# Designing a minibinder against a putative periplasmic protein

The target was a putative periplasmic protein from Gammaproteobacteria.

Target sequence: MSQRDMNQCAGIDYKKAESELFRVITEINKLYKDEEKFLVNLEKSQRNWEAQLELDLDLKFPRAGDPMYYGSIFPMCYSGYKTRLTLQRIAFLKEWLIGSREGEVCSGSIMNEYYIKNAKE

Starting binder sequence: MEAGEGFIAALATEDSSKIMSAYFALRKKYPDADELIDLGVDLYEELVMNGPDSPRFQRLLKRFKEVNAAQ

Structure prediction before any mutation:
Amino acid sequence: MSQRDMNQCAGIDYKKAESELFRVITEINKLYKDEEKFLVNLEKSQRNWEAQLELDLDLKFPRAGDPMYYGSIFPMCYSGYKTRLTLQRIAFLKEWLIGSREGEVCSGSIMNEYYIKNAKE
Amino acid sequence: MEAGEGFIAALATEDSSKIMSAYFALRKKYPDADELIDLGVDLYEELVMNGPDSPRFQRLLKRFKEVNAAQ
Repeated sequence: MSQRDMNQCAGIDYKKAESELFRVITEINKLYKDEEKFLVNLEKSQRNWEAQLELDLDLKFPRAGDPMYYGSIFPMCYSGYKTRLTLQRIAFLKEWLIGSREGEVCSGSIMNEYYIKNAKE
Repeated sequence: MEAGEGFIAALATEDSSKIMSAYFALRKKYPDADELIDLGVDLYEELVMNGPDSPRFQRLLKRFKEVNAAQ
């Protein structure tokens, strides 16, 4: 497998993570459609996360604008780091789809898991 | 611009941030239009994986436009 092939595979992995993030957000919007304040905050949180992602990429790869600095492996490294951060965001947002357990006292806006099961019906 | 047309325009940019923003606008405009929203998700996934020239993408886009026009 060439470096070009590995770079393409990393790019596909990121596309999959990007698509999954979008799907998770659309599922949360469906489930929480009556929670207007939460949904306003979800949109703000997502916009800020996207900005933070850009800044974290700049922090990790400050010389990304120099094509000679990081070498031919760089596209794989960049896409891999984006994927890792995106998967962390996905895991965080999935808390709202999993729901809170009965008796959980710090659940905040997260719906009870049994309510989520019944809402899907 | 109408929210459904805005989403179509955002897909054409292939910019995930613009598509995400257009999605939130679409959902605010049509909070109960589950078929329209599901088509939007399928469109984004197909765009990302196979590009805008995909026959499946074009079929989904045609259906999205039909459902949007019925809103």

Every structure and binding outcome described here was predicted by computation, and none was measured.

1. The first mutant carried V41Y+V48D, both in the binder's third helix. Val41 had rested against target Phe22 and Thr26, and Val48 against target Lys15. Bearing these substitutions, the binder was predicted to bind far less strongly, so the starting design remained the parent, the best design so far. No reliable bound arrangement emerged. Tyrosine may have been too bulky, or aspartate too polar to cover the lysine's hydrocarbon stem, but the effects could not be separated.

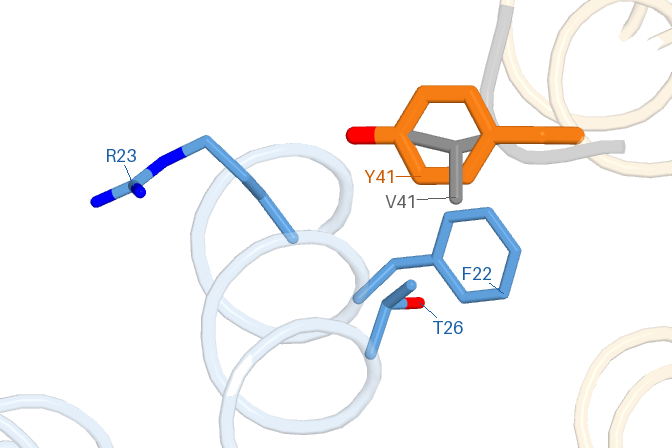
V41Y beside target Phe22, Arg23 and Thr26, with the old side chain gray, the new one orange and the target's residues blue. Only one of the repeated predictions is pictured each time, with dashes for its possible hydrogen bonds; the discussion ignores those that don't recur across predictions.

2. M20R+M49S replaced two binder methionines. Met20, in the second helix, had contacted target Phe22, Ile25 and Gln46, while Met49, in the third, had met target Lys15 and Lys16. In the predictions, the pair appeared to compromise binding severely and was dropped. The mutant could not be placed with confidence. Burying a charged arginine against hydrophobic side chains was a plausible cause, although the short serine may also have mattered.

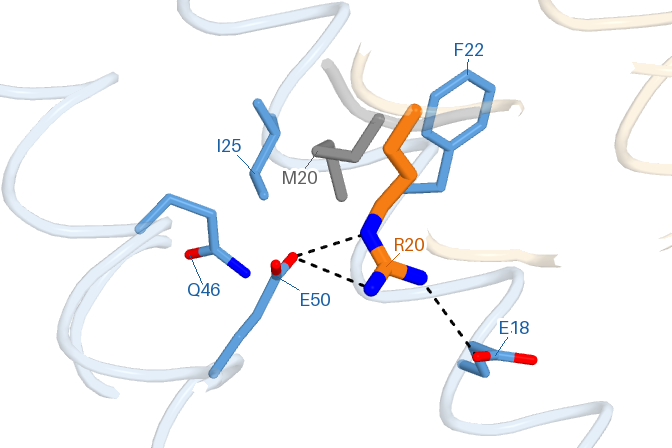
M20R with target Phe22, Ile25 and Gln46.

3. S16W+I19D changed the binder's second helix, where Ser16 had hydrogen-bonded to target Glu18 and Ile19 had grazed target Phe22. With these edits swapped in, the design ended up a much weaker predicted binder, and the parent stayed. Its position on the target was uncertain. Tryptophan might have crowded a small polar site, and aspartate might have been poorly solvated beside an aromatic ring.

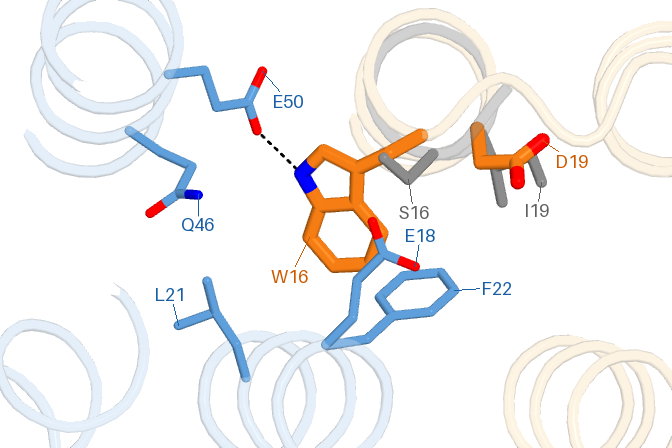
S16W+I19D with target Glu18, Leu21 and Phe22.

4. F7V+D32P altered binder Phe7, which had reached target Phe22 from the first helix, and binder Asp32, a loop residue salt-bridged to target Lys33. The change hurt predicted binding greatly and was not kept. Neither new residue held a steady contact, and binder Met20 lost touch with target Gln46. The missing ring, the missing charge or proline's constraint on the loop could each have contributed.

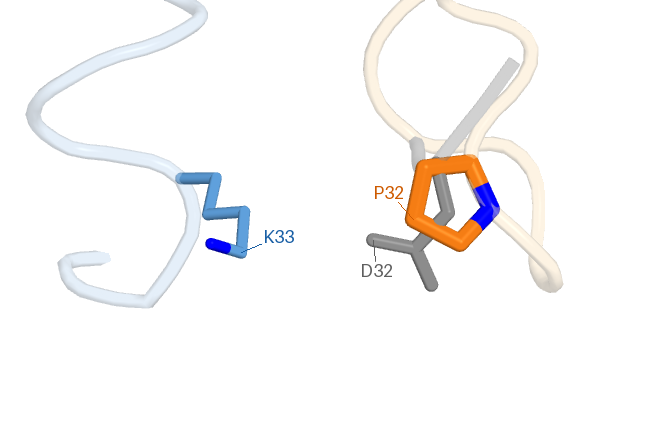
D32P with target Lys33.

5. F24N+R27T lay in the binder's second helix. Phe24 had nestled against target Ile25, Leu42 and Glu43, and Arg27 had lain along target Asn29 and Lys30. This variant was expected to bind far worse and was set aside. It gave no trustworthy complex. A small polar asparagine probably could not cover the hydrophobic surface as the ring had, though threonine's share was unknown.

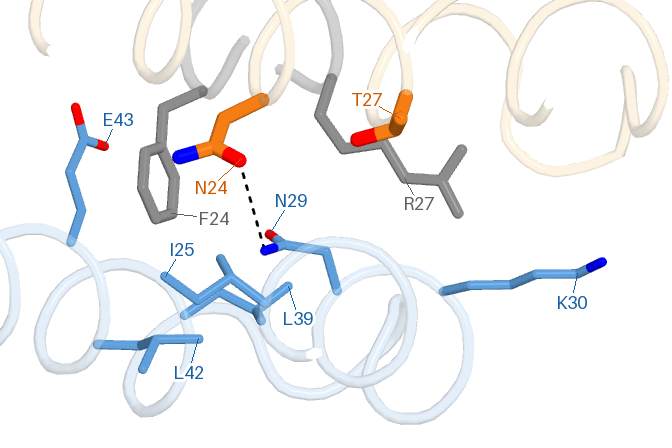
F24N+R27T with target Ile25, Asn29, Lys30, Leu42 and Glu43.

6. I37A+Y44F edited the binder's third helix. Ile37 had made no lasting target contact, while Tyr44 had covered target Glu18, Ser19 and Phe22 and hydrogen-bonded to that glutamate. Bearing both substitutions, the binder was predicted to bind more strongly and became the parent. Binder Phe44 kept the same neighbors without the hydrogen bond, and Ala37 made no steady contact. Binder Glu45 gained target Ser19, while binder Met20 and Tyr23 lost target Gln46 and Asn29, respectively. The tyrosine hydroxyl therefore seemed dispensable, but the contacts did not show which edit helped.

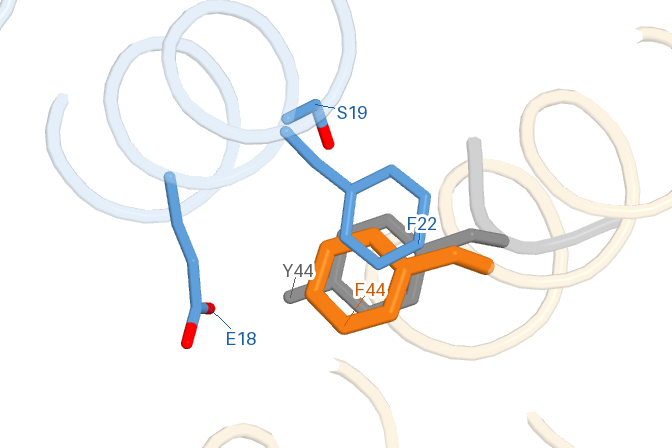
Y44F with target Glu18, Ser19 and Phe22.

7. D32A+D34A removed two binder carboxylates. Asp32, in the loop, had paired with target Lys33, and Asp34, in the third helix, had brushed target Lys30. As computed, the edits appeared to compromise binding and were discarded. Neither alanine engaged the target consistently. Negative charge near these lysines probably helped, which also fitted the earlier mutant containing D32P.

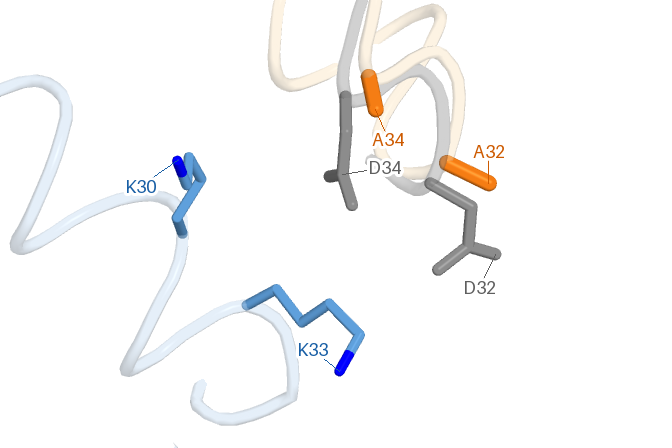
D32A+D34A with target Lys30 and Lys33.

8. V41L lengthened a side chain in the binder's third helix that, in this parent, had touched target Phe22, Arg23 and Thr26. The change helped predicted binding and was carried forward. Leucine met the same residues. Binder Tyr23 gained a hydrogen bond to target Thr26, and binder Asp34 settled against target Lys30, while binder Asp42 and Glu45 lost their salt bridges to target Arg23. Leucine probably filled the space better, with the adjusted fit outweighing the lost charge pairs.

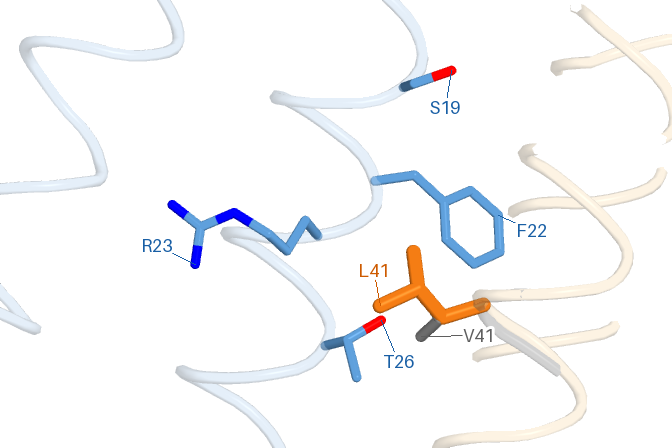
V41L with target Phe22, Arg23 and Thr26.

9. M20F+Y23N changed residues a turn apart in the binder's second helix. Met20 had contacted target Phe22 and Ile25, and Tyr23 had leaned on target Phe22 and Thr26, hydrogen-bonding to the latter. With both swapped in, the design ended up a stronger predicted binder and became the parent. Binder Phe20 spanned target Leu21, Phe22, Ile25 and Gln46, while binder Asn23 retained the hydrogen bond and the contact with target Phe22. Binder Phe7, Phe24 and Pro31 picked up target Phe22, Asn29 and Lys33, respectively. The new ring may have covered more surface while the smaller asparagine allowed closer seating, but neither edit was tested alone.

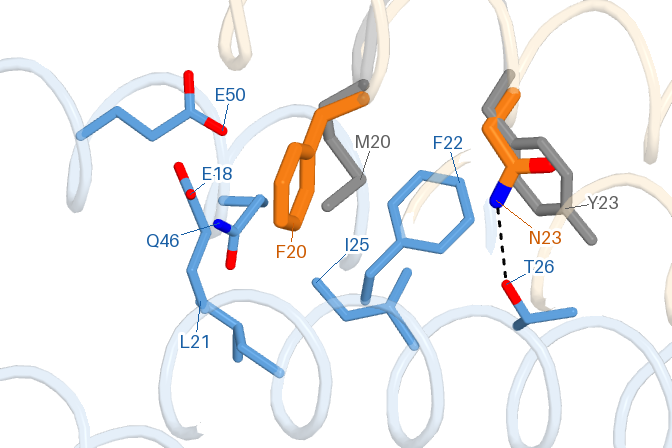
M20F+Y23N with target Leu21, Phe22, Ile25, Thr26 and Gln46.

10. F24Q+F44I replaced two binder rings. Phe24 had touched target Ile25, Asn29, Leu42, Glu43 and Gln46, and Phe44 had covered target Glu18, Ser19 and Phe22. This variant was expected to bind far worse, leaving the parent in place. No dependable pose was found. Polar glutamine and branched isoleucine both lack a broad, flat face, so packing may have suffered at either site.

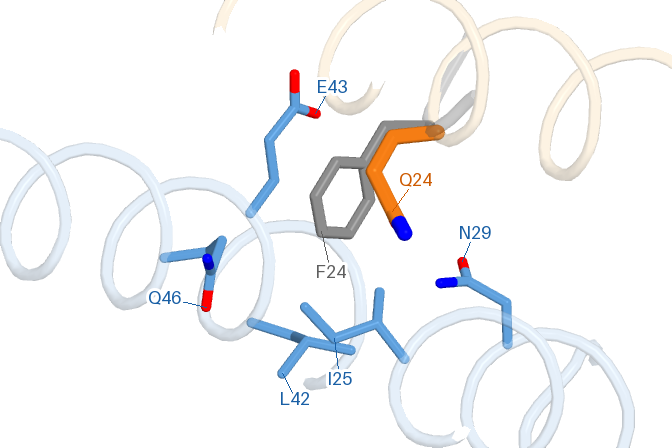
F24Q with target Ile25, Asn29, Leu42, Glu43 and Gln46, the mutant overlaid on the parent's pose.

11. E2D shortened an acidic residue in the binder's N-terminal loop, where Glu2 had made no persistent target contact. Bearing this substitution, the binder was predicted to bind with about unchanged strength, and the parent was retained. Aspartate likewise found no steady partner. Keeping the same charge outside the interface presumably disturbed little.

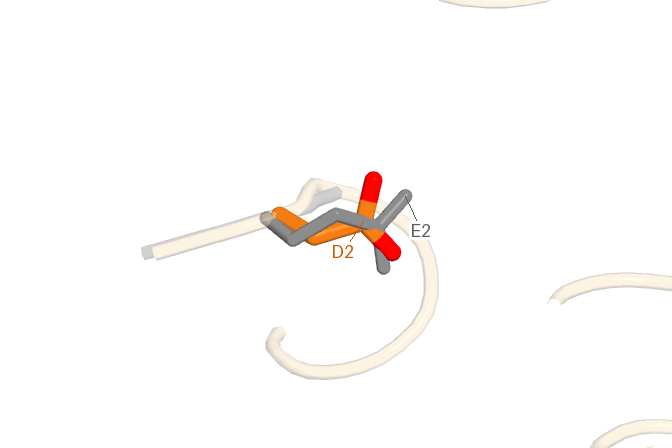
E2D, with no target residue near enough to be drawn.

12. R27V+L41V put valine into the binder's second and third helices. Arg27 had touched target Asn29, and Leu41 had met target Phe22, Arg23 and Thr26. In the predictions, the pair appeared roughly neutral and was not adopted. Both valines kept those contacts, and binder Phe20 traded target Gln46 for Glu18. Since V41L alone had helped earlier, R27V may have offset its reversal, or leucine may have mattered less in this parent.

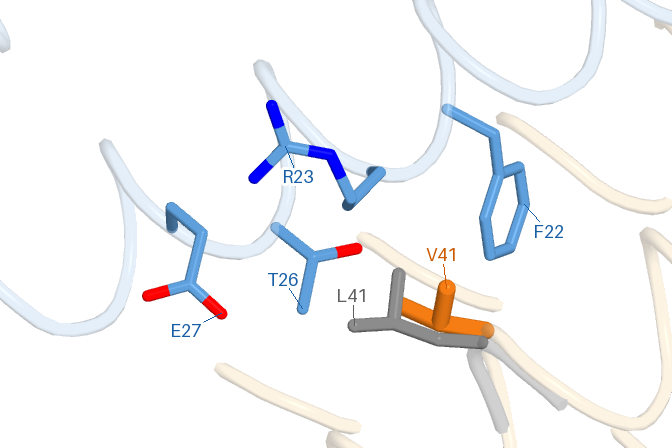
L41V with target Phe22, Arg23 and Thr26.

13. F20W+M49D changed binder Phe20, which had spanned target Leu21, Phe22, Ile25 and Gln46, and binder Met49, which had rested on target Lys15. The change hurt predicted binding and was dropped. Tryptophan kept the ring's partners, but aspartate only skimmed the lysine. The backbone of binder Val48 gained a hydrogen bond to that lysine, while binder Ser17 and Asn23 lost theirs to target Glu50 and Thr26, and binder Phe24 lost target Asn29. The larger ring may have nudged the second helix, and losing methionine's packing may have added to the cost.

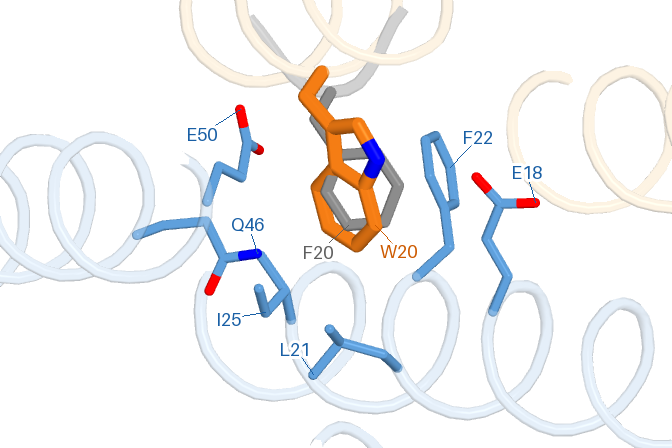
F20W with target Leu21, Phe22, Ile25 and Gln46.

14. F20L+F44M exchanged two binder rings for other hydrophobic side chains. Phe20 had met target Leu21, Phe22, Ile25 and Gln46, and Phe44 had met target Glu18, Ser19 and Phe22. With these swapped in, the design ended up a much weaker predicted binder and was not kept. Leucine no longer reached target Leu21, and methionine touched only target Phe22. That target ring gained binder Val48 but lost binder Phe7 and Asn23. Hydrophobicity alone seemed insufficient, with aromatic shape probably mattering at one or both positions.

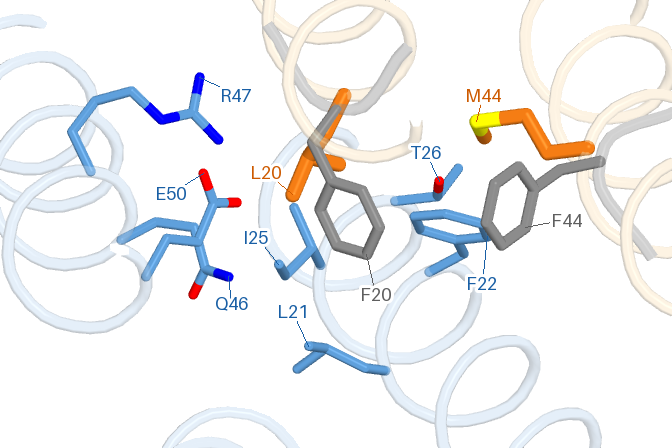
F20L+F44M with target Leu21, Phe22, Ile25 and Gln46.

15. D34R reversed a charge in the binder's third helix, where Asp34 had lain against target Lys30. This variant was expected to bind far worse, and the parent stood. The binder adopted a different pose, with its new arginine near the like-charged target Arg47. Repulsion from target Lys30 and Lys33 may have disfavored the original arrangement, which would fit the milder loss when alanines merely removed charge here.

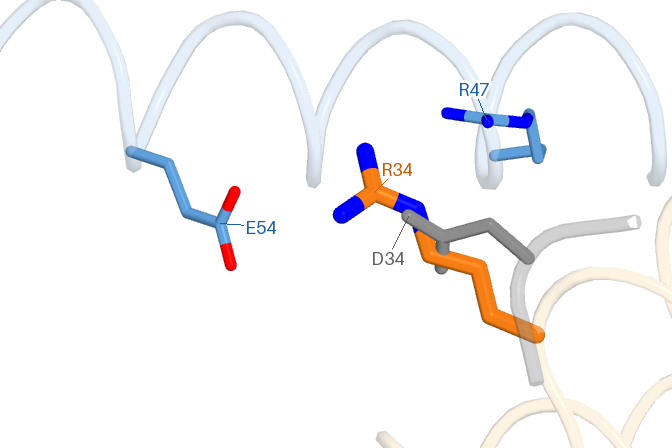
D34R with target Arg47 and Glu54, the parent overlaid on the mutant's pose.

16. F20M+F24S replaced neighboring rings in the binder's second helix. Both had touched target Ile25 and Gln46, with Phe20 also reaching target Leu21 and Phe22, and Phe24 reaching target Asn29, Leu42 and Glu43. Bearing these substitutions, the binder was predicted to bind less strongly and was set aside. Methionine contacted only target Phe22, while binder Ser24 and Ser21 hydrogen-bonded to target Glu43. At target Lys30, binder Asp34 exchanged packing for a salt bridge and binder Ala37 lost contact. Binder Asp38 moved away from the like-charged target Glu27. These polar gains may have partly compensated for the lost aromatic packing.

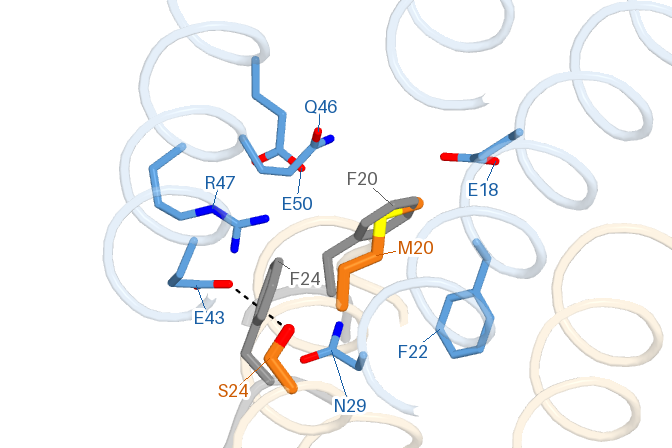
F20M+F24S with target Phe22, Asn29, Glu43 and Gln46.

The best design overall was the ninth mutant, carrying M20F+Y23N+I37A+V41L+Y44F. It was predicted to bind far better than the start, with a confidently modelled interface.

Final binder sequence: MEAGEGFIAALATEDSSKIFSANFALRKKYPDADELADLGLDLFEELVMNGPDSPRFQRLLKRFKEVNAAQ

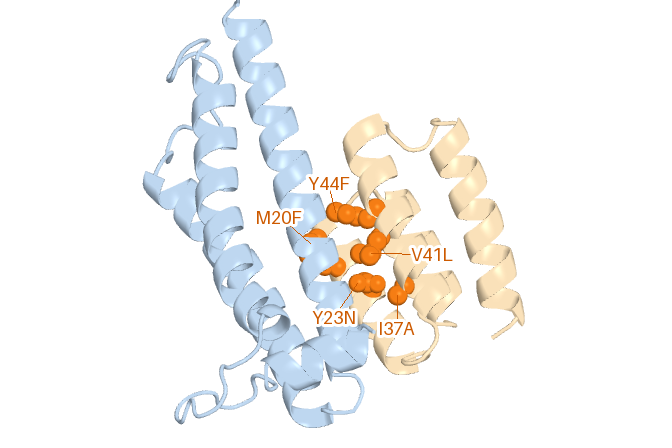
The whole final complex, with the target pale blue, the binder pale orange and side chains that differ from the start as orange spheres.

The predictions favored a binder that surrounded target Phe22 and covered the adjoining Leu21, Ile25 and Leu42 with hydrophobic side chains. Phenylalanines at binder positions 20, 24 and 44 carried this surface, supported by Phe7, Ile19 and a medium aliphatic residue at 41, preferably leucine. Around it, the favored design had small hydrogen-bonding residues, with binder Ser16, Ser17 and Asn23 meeting target Glu18, Glu50 and Thr26. It also kept binder Met49 against target Lys15, and aspartates at binder positions 32, 34 and 38 facing target Lys30 and Lys33.

The predictions argued against positive charge at binder position 34 and against removing the acid at 32. They also disfavored mutants that replaced the central rings with polar or aliphatic residues, put charge beside target Phe22, or added very bulky rings at binder positions 16, 20 or 41. Most of these preferences came from paired edits, so they were less certain for any single position.